Interviewer: The site on this DUF2846 domain-containing protein mixes exposed hydrophobic side chains, mostly on loops, with charged ones. How does a helical minibinder cover the greasy parts without stranding the charges? Here are the sequences.

Target: MAVATISVAACGATPAERVPFRAVPAERIVKAGYTEPGGGKIAVDVRRERTDNVVVRFRDVLVYVDGERVTDLMNGEYVVFFLSPGVHRLAVSTQFDPVRELQFLVTADPRYTNRASVTFKPDHRVELRRVAQ

Starting binder: SERELRQKKQQLKNAKEVLQGVREYIRKEGGKLSEEDLQALYDIIEWKKRLIPRLEREIARLEREIAQQ

The predicted pose of the binder on its target:
């Protein structure tokens, strides 16, 4: 059995594996009504996965809900929308990608997660995907 | 509107911060980057250099419109 032992890791090692996601500041939300809780609305988390790939990390990702541009996302940021139950259109674009749209069922059913992830493919195209439960 | 003006000012601040961040990244890490990666960073720089004056003009226009109402 091989055991990895780090006998002095606590003295100078910093975990480099994860940096917490940062919330988009409120002043970057450009459309009212999408980020305010209440009225039977359900939280929908949309996050842009952190990458060190310089080709894509500095691109603007614009985020749309039901055809309206609501905010952007920088590398490693997230936004929480509060949306009525039902099917919504979540979408993203960049300077170099057309709008990529996802039909997203917002639901209180605990079998489903109301989370979407923004990533970049190996060919540098933006991708928006629902996060599986 | 004053909401639109505030939002444009935030977009300008963000654009300037990204531009500064990309330039600083090149200064610190540019020698390690492939030519392709470096060109991608310069493309972002050029995009922001065009965007910033456009935002500044839009802000000036909004300030004039608000002042005239």
């Amino acid at each position: 059995m091989a055991v990895a032992t780090i006998s002095v890791a606590a003295c100078g090692a910093t975990p480099a594996e994860r940096v917490p996601f940062r919330a988009v500041p409120a002043e970057r939300i450009v459309k009212a009504g999408y980020t305010e809780p209440g009225g039977g609305k359900i939280a929908v988390d949309v996050r842009r996965e952190r990458t060190d790939n310089v080709v894509v990390r500095f691109r603007d990702v614009l985020v749309y809900v039901d055809g309206e541009r609501v905010t952007d996302l920088m590398n490693g940021e997230y936004v929480v929308f509060f949306l009525s139950p039902g099917v919504h259109r979540l979408a993203v674009s960049t300077q170099f990608d057309p709008v990529r749209e996802l039909q997203f069922l917002v639901t209180a059913d605990p079998r489903y997660t109301n989370r979407a992830s923004v990533t970049f493919k190996p060919d540098h195209r933006v991708e928006l995907r629902r996060v599986a439960q | 509107s004053e909401r639109e003006l505030r939002q444009k000012k935030q977009q300008l601040k963000n654009a300037k911060e990204v531009l500064q961040g990309v330039r600083e990244y090149i200064r610190k890490e540019g020698g390690k980057l492939s030519e392709e990666d470096l060109q991608a960073l310069y493309d972002i720089i050029e995009w922001k250099k065009r965007l910033i004056p456009r935002l500044e003009r839009e802000i000036a226009r909004l300030e004039r419109e608000i002042a005239q109402q």

Designer: That has to be worked out side chain by side chain. All the structures and binding outcomes here are computed predictions, not experimental measurements. Each mutant is compared with the reference, the best design up to that point.

Interviewer: Begin with Y to L at position 25, in the binder's first helix.

Designer: It is disfavored by the calculation. Y25 rests against the target's V54 and F58, a hydrophobic loop patch. Leucine is hydrophobic too, but the mutant has no reliable modelled placement, so I can't say which contacts change.

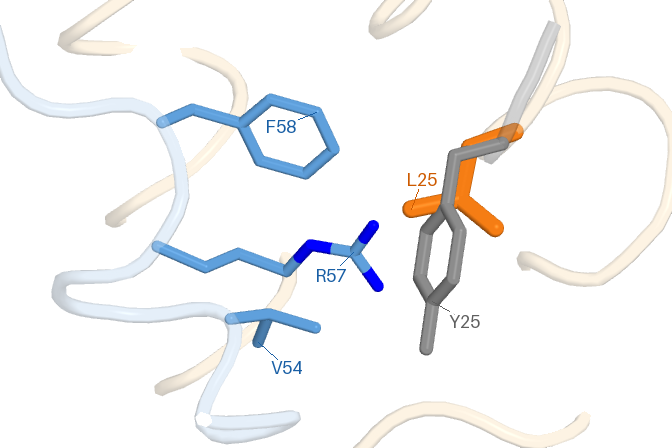
Y to L at position 25, overlaid on the earlier pose near target V54, R57 and F58, with the old side chain gray, the new one orange and target residues blue. The close-ups each come from a single predicted structure, whose polar contacts are dashed; some don't hold up in repeat predictions, and the text doesn't count them.

Interviewer: What about N to Q at position 14, in the same helix?

Designer: Predicted affinity increases. N14 only grazes the target's R28, D72 and M74. Q14 hydrogen-bonds to R28 and D72 and lies against R28 and M74. An amide can both donate and accept hydrogen bonds, and the extra methylene probably brings it within reach of these oppositely charged partners. The binder's D43 also gains contact with target F96. This mutant becomes the reference.

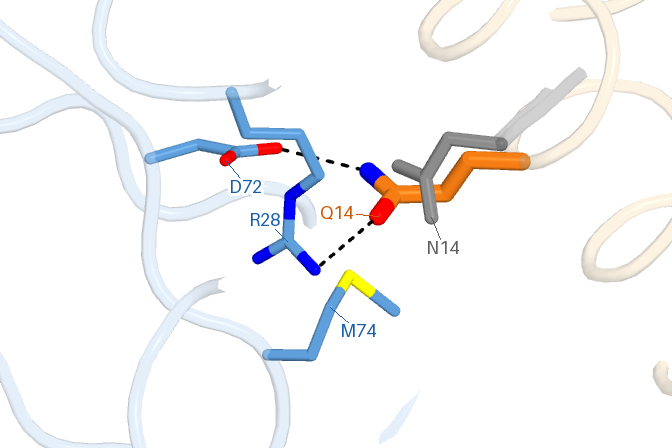
N to Q at position 14, with target R28, D72 and M74.

Interviewer: And V to T at position 22?

Designer: That ranks lower. V22, in the first helix, sits against the target's F58. Threonine has a similar shape but replaces a methyl with a hydroxyl, which plausibly suits an aromatic neighbor less well. The mutant's pose is too uncertain to confirm that.

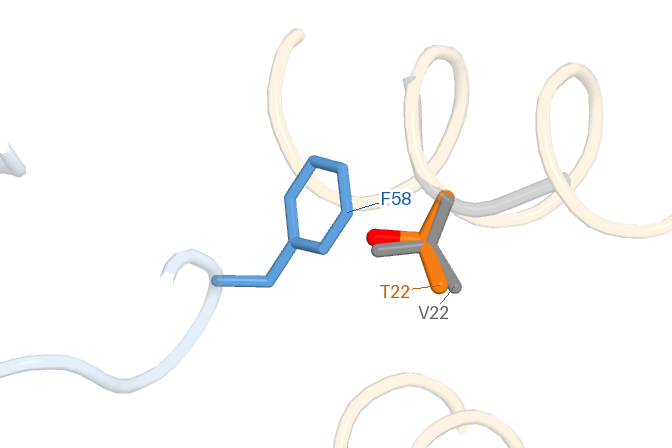
V to T at position 22, overlaid on the earlier pose beside target F58.

Interviewer: Next door, G to P at position 21?

Designer: It is computed to be unfavorable. Proline presses against target F58, which glycine only skims. Elsewhere, binder R3 gains a hydrogen bond to the backbone of target I29, while binder A40 loses target V55. Proline lacks the backbone NH that a helix uses, so distortion may outweigh the added contact.

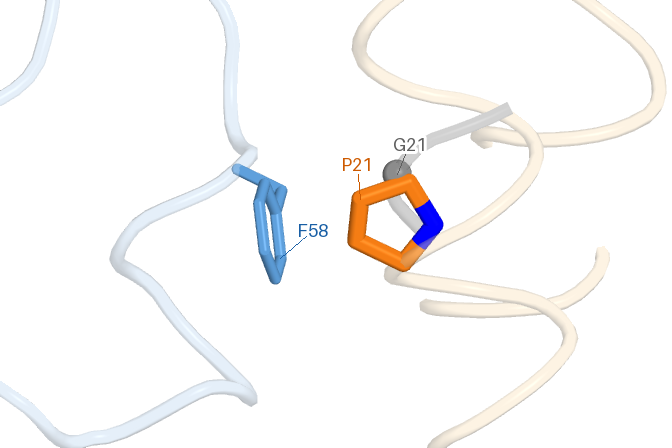
G to P at position 21, beside target F58.

Interviewer: How does Y to W at position 25 fare?

Designer: Predicted affinity decreases. Tryptophan touches the target's V54 as tyrosine does, and binder V18 gains contact with target F58. Those contacts don't explain the drop, but the larger ring evidently brings no predicted advantage.

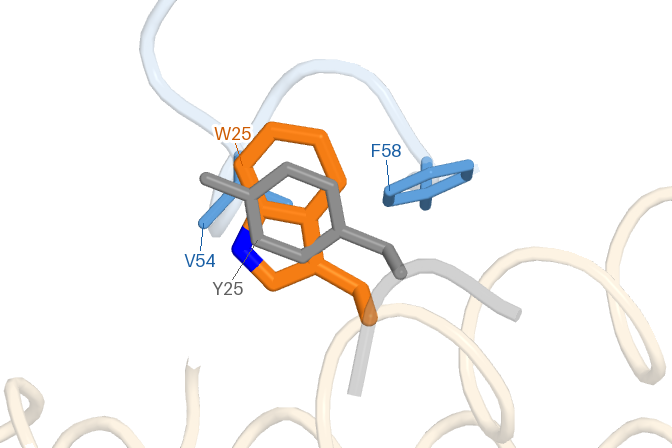
Y to W at position 25, with target V54 and F58.

Interviewer: Nearer the start of that helix, Q to I at position 7?

Designer: The calculation favors it, and it joins Q14 in the reference. Q7 hydrogen-bonds to the backbone of target I29, whereas I7 nestles against target V30. An exposed hydrogen bond competes with water, so covering a hydrophobic side chain may be worth more here.

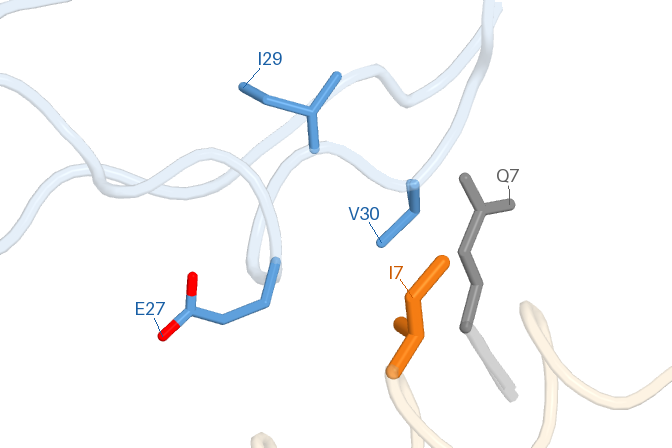
Q to I at position 7, with target E27, I29 and V30.

Interviewer: One turn along, Q to F at position 11?

Designer: This mutant ranks lower. Q11 only brushes the target's V30 and R69. Phenylalanine reaches R28, V30 and D72, and binder V18 gains target F58, so more contact is no guarantee. Perhaps the ring shields charged groups from water without offering them hydrogen bonds.

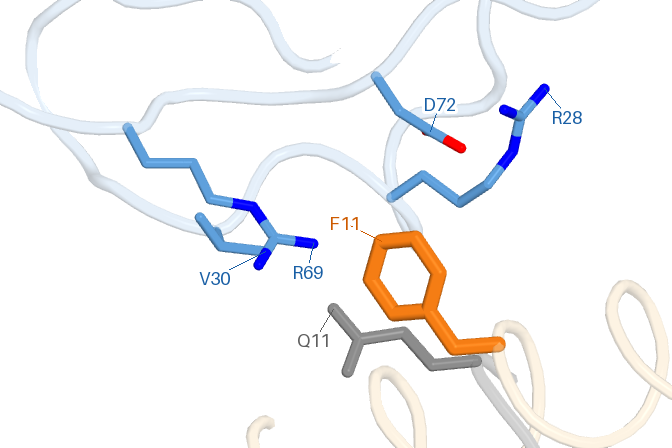
Q to F at position 11, with target R28, V30, R69 and D72.

Interviewer: In the second helix, what does I to D at position 44 do?

Designer: It is predicted to be very harmful. I44 fits against the target's F58, R59 and F96. Aspartate makes only glancing contact with those and with V55 and Q95, and forms no salt bridge with R59. The likely cost is lost hydrophobic packing, along with a charge placed near aromatic rings.

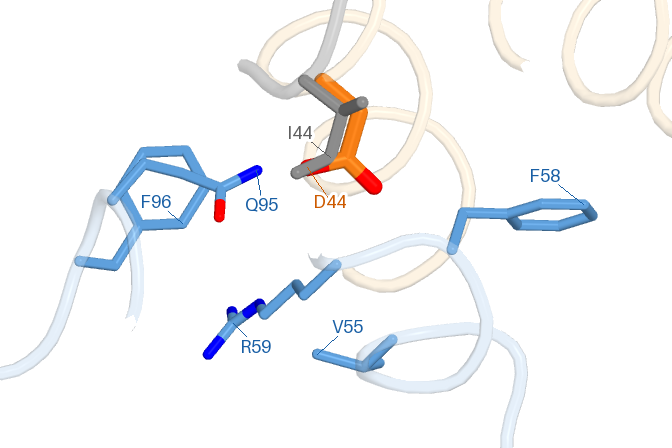
I to D at position 44, with target V55, F58, R59, Q95 and F96.

Interviewer: And Q to I at position 14?

Designer: Predicted affinity decreases sharply. Isoleucine keeps contact with target M74 but cannot make glutamine's hydrogen bonds to R28 and D72. Binder I44 also loses target F58. Taken with the asparagine result, this suggests the position needs both a polar tip and enough reach.

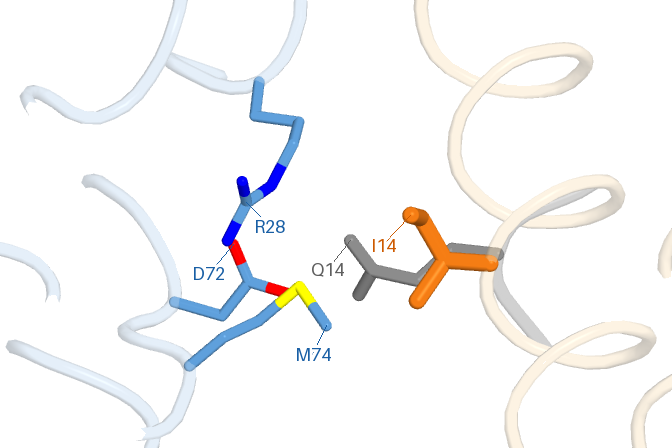
Q to I at position 14, with target R28, D72 and M74.

Interviewer: What about the same swap elsewhere, Q to I at position 11?

Designer: The calculation strongly disfavors it. I11 merely skims target V30, losing glutamine's light touch on R69. Binder Q14 loses its hydrogen bond to target D72, and binder I44 loses target F58. A rigid, branched side chain here may unsettle the neighboring polar contacts.

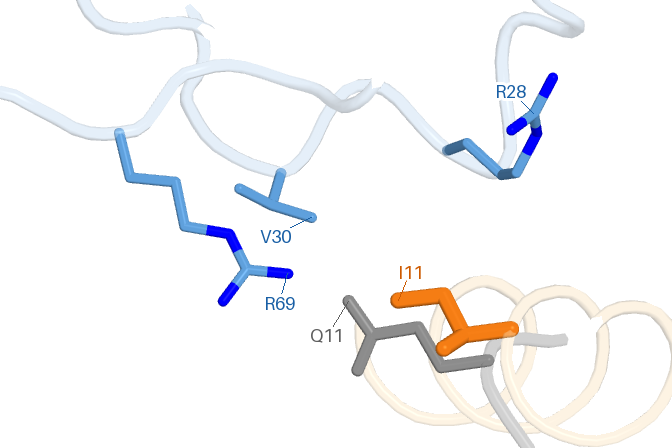
Q to I at position 11, with target R28, V30 and R69.

Interviewer: Then Q to M at position 11, which is unbranched?

Designer: It is computed to be unfavorable, though not severely. Methionine just grazes target R69 and gives up the faint contact with V30. That small change explains little. Since F, I and M all rank below Q, I infer that this spot near charged target residues prefers a polar side chain.

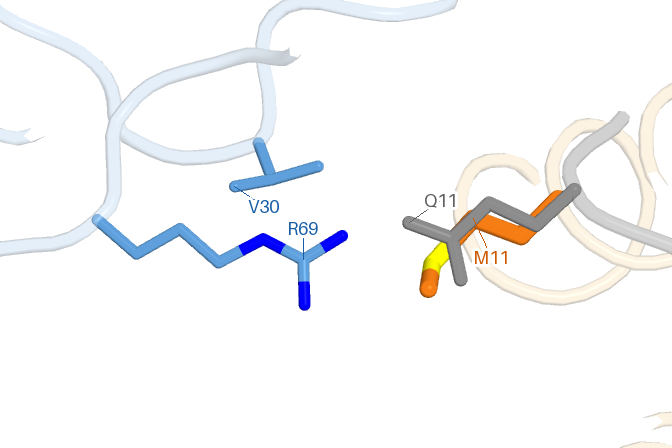
Q to M at position 11, with target V30 and R69.

Interviewer: Near the binder's N-terminus, R to W at position 3?

Designer: That is predicted to be harmful. R3 hydrogen-bonds to the backbone of target I29, while tryptophan finds no lasting partner. Binder Q14 also loses target M74. Arginine's long, flexible donor seems better suited to reaching that backbone.

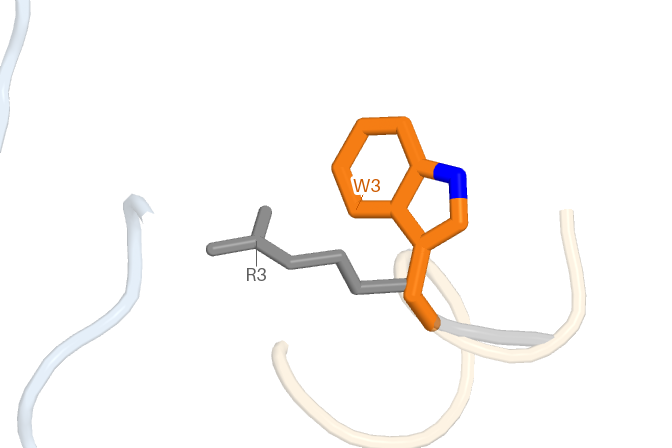
R to W at position 3, with the old binder overlaid on the new pose and no target residue near enough to draw.

Interviewer: Back in the second helix, W to T at position 47?

Designer: Predicted affinity decreases. W47 lies against the target's Q95, and threonine touches both Q95 and F96. The list of partners doesn't account for the result, although a broad ring may cover the surface better than a short side chain.

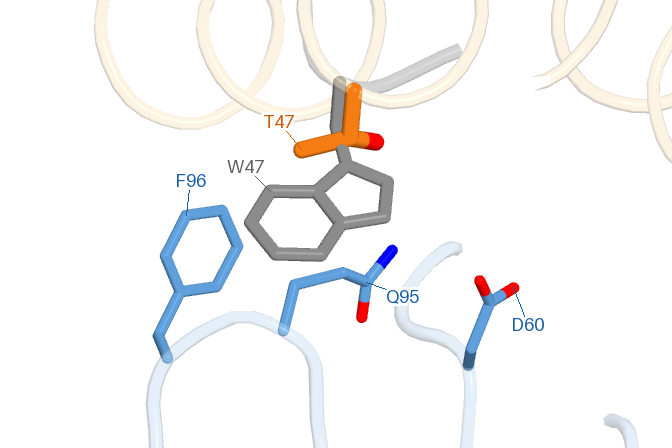
W to T at position 47, with target D60, Q95 and F96.

Interviewer: How about L to N at position 41?

Designer: It ranks far lower. L41, also in the second helix, meets the target's V54 and F58. The mutant cannot be placed with confidence, so I can only suggest that a polar amide suits that greasy patch poorly, or weakens packing between the binder's helices.

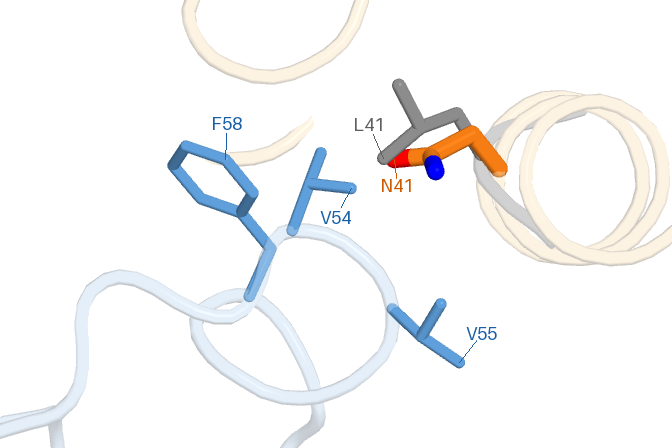
L to N at position 41, with target V54, V55 and F58.

Interviewer: And K to L at position 48?

Designer: It is computed to be highly unfavorable. K48 forms a salt bridge with the target's D60. Leucine is shorter and uncharged, and holds no consistent contact with the target. Binder I44 loses target F58 as well. The charge pair probably helps position this helix.

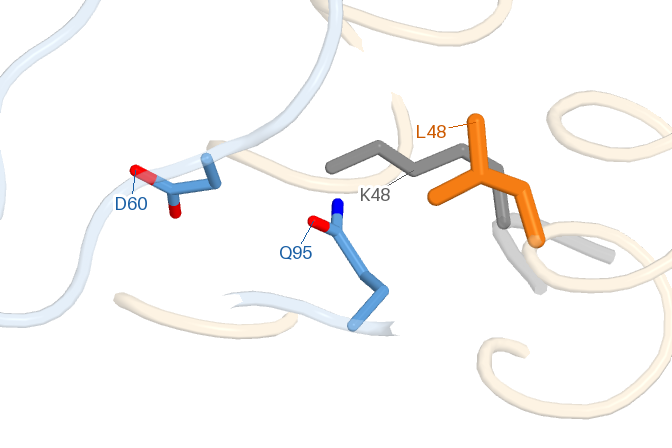
K to L at position 48, with target D60 and Q95.

Interviewer: In the first helix, Q to A at position 10?

Designer: It is predicted to be helpful, and is carried forward with I7 and Q14. Q10 leans on the target's E27 and R28, while alanine touches only E27. The contacts don't explain the gain. Alanine's strong helix preference may contribute, or it may relieve crowding.

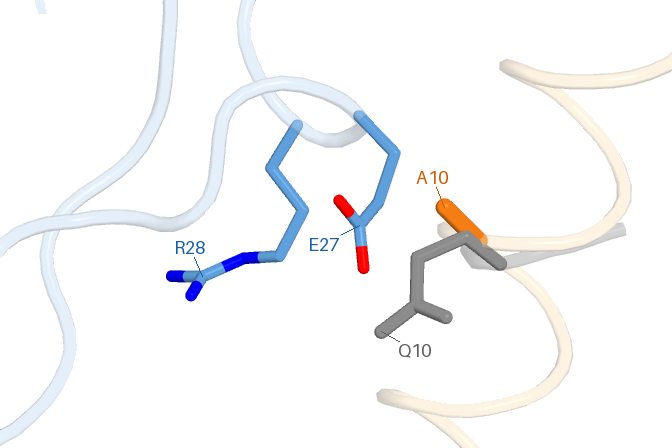
Q to A at position 10, with target E27 and R28.

Interviewer: What happens with Y to V at position 25?

Designer: It ranks higher and becomes the reference. Valine keeps tyrosine's contacts with target V54 and F58, while the surroundings shift. Binder V18 gains target F58 and M74, and binder A40 gains target F96. Binder D37 loses V54, and binder L41 loses both V54 and F58. A compact side chain may let the helices settle differently. Smaller isn't automatically better, since leucine ranks below tyrosine, though that comparison uses an earlier reference.

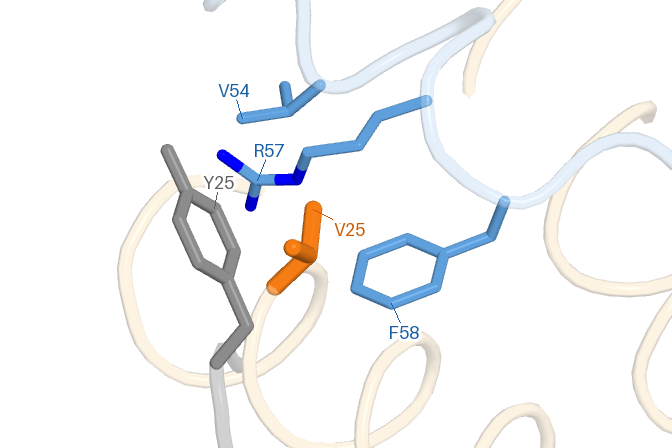
Y to V at position 25, with target V54, R57 and F58.

Interviewer: Which design comes out best overall?

Designer: The one combining Q to I at position 7, Q to A at position 10, N to Q at position 14 and Y to V at position 25. It ranks far above the start, with a confidently predicted interface.

Final binder: SERELRIKKAQLKQAKEVLQGVREVIRKEGGKLSEEDLQALYDIIEWKKRLIPRLEREIARLEREIAQQ

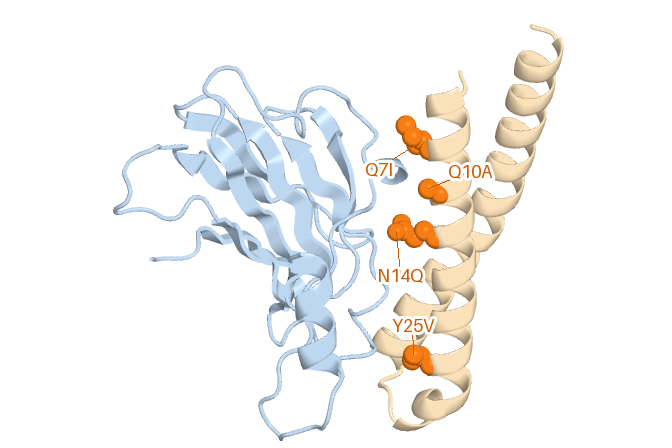
The whole final complex, with the target pale blue, the binder pale orange and side chains that differ from the start as orange spheres.

Interviewer: So what does this target want from a binder?

Designer: The predictions favor hydrophobic side chains over its loop patches. Binder I7 covers target V30, binder V18, V22 and V25 gather around target F58, and V25 also meets V54. On the second helix, binder I44 lies against target R59 and F96, with A40 and D43 also touching F96, and binder W47 rests on target Q95.

They also favor polar groups with the reach to meet specific partners: binder R3 for the target's I29 backbone, Q14 for its R28 and D72, and K48 for its D60. Alanine is preferred to glutamine at binder position 10, and glutamine to the hydrophobic options tried at 11.

By these predictions, avoid hydrophobic replacements at binder positions 3, 11, 14 and 48, proline at 21, leucine or tryptophan at 25, and threonine at 47. Avoid polar replacements at 22, 41 and 44 too, even though L41 no longer lies against the target in the final model.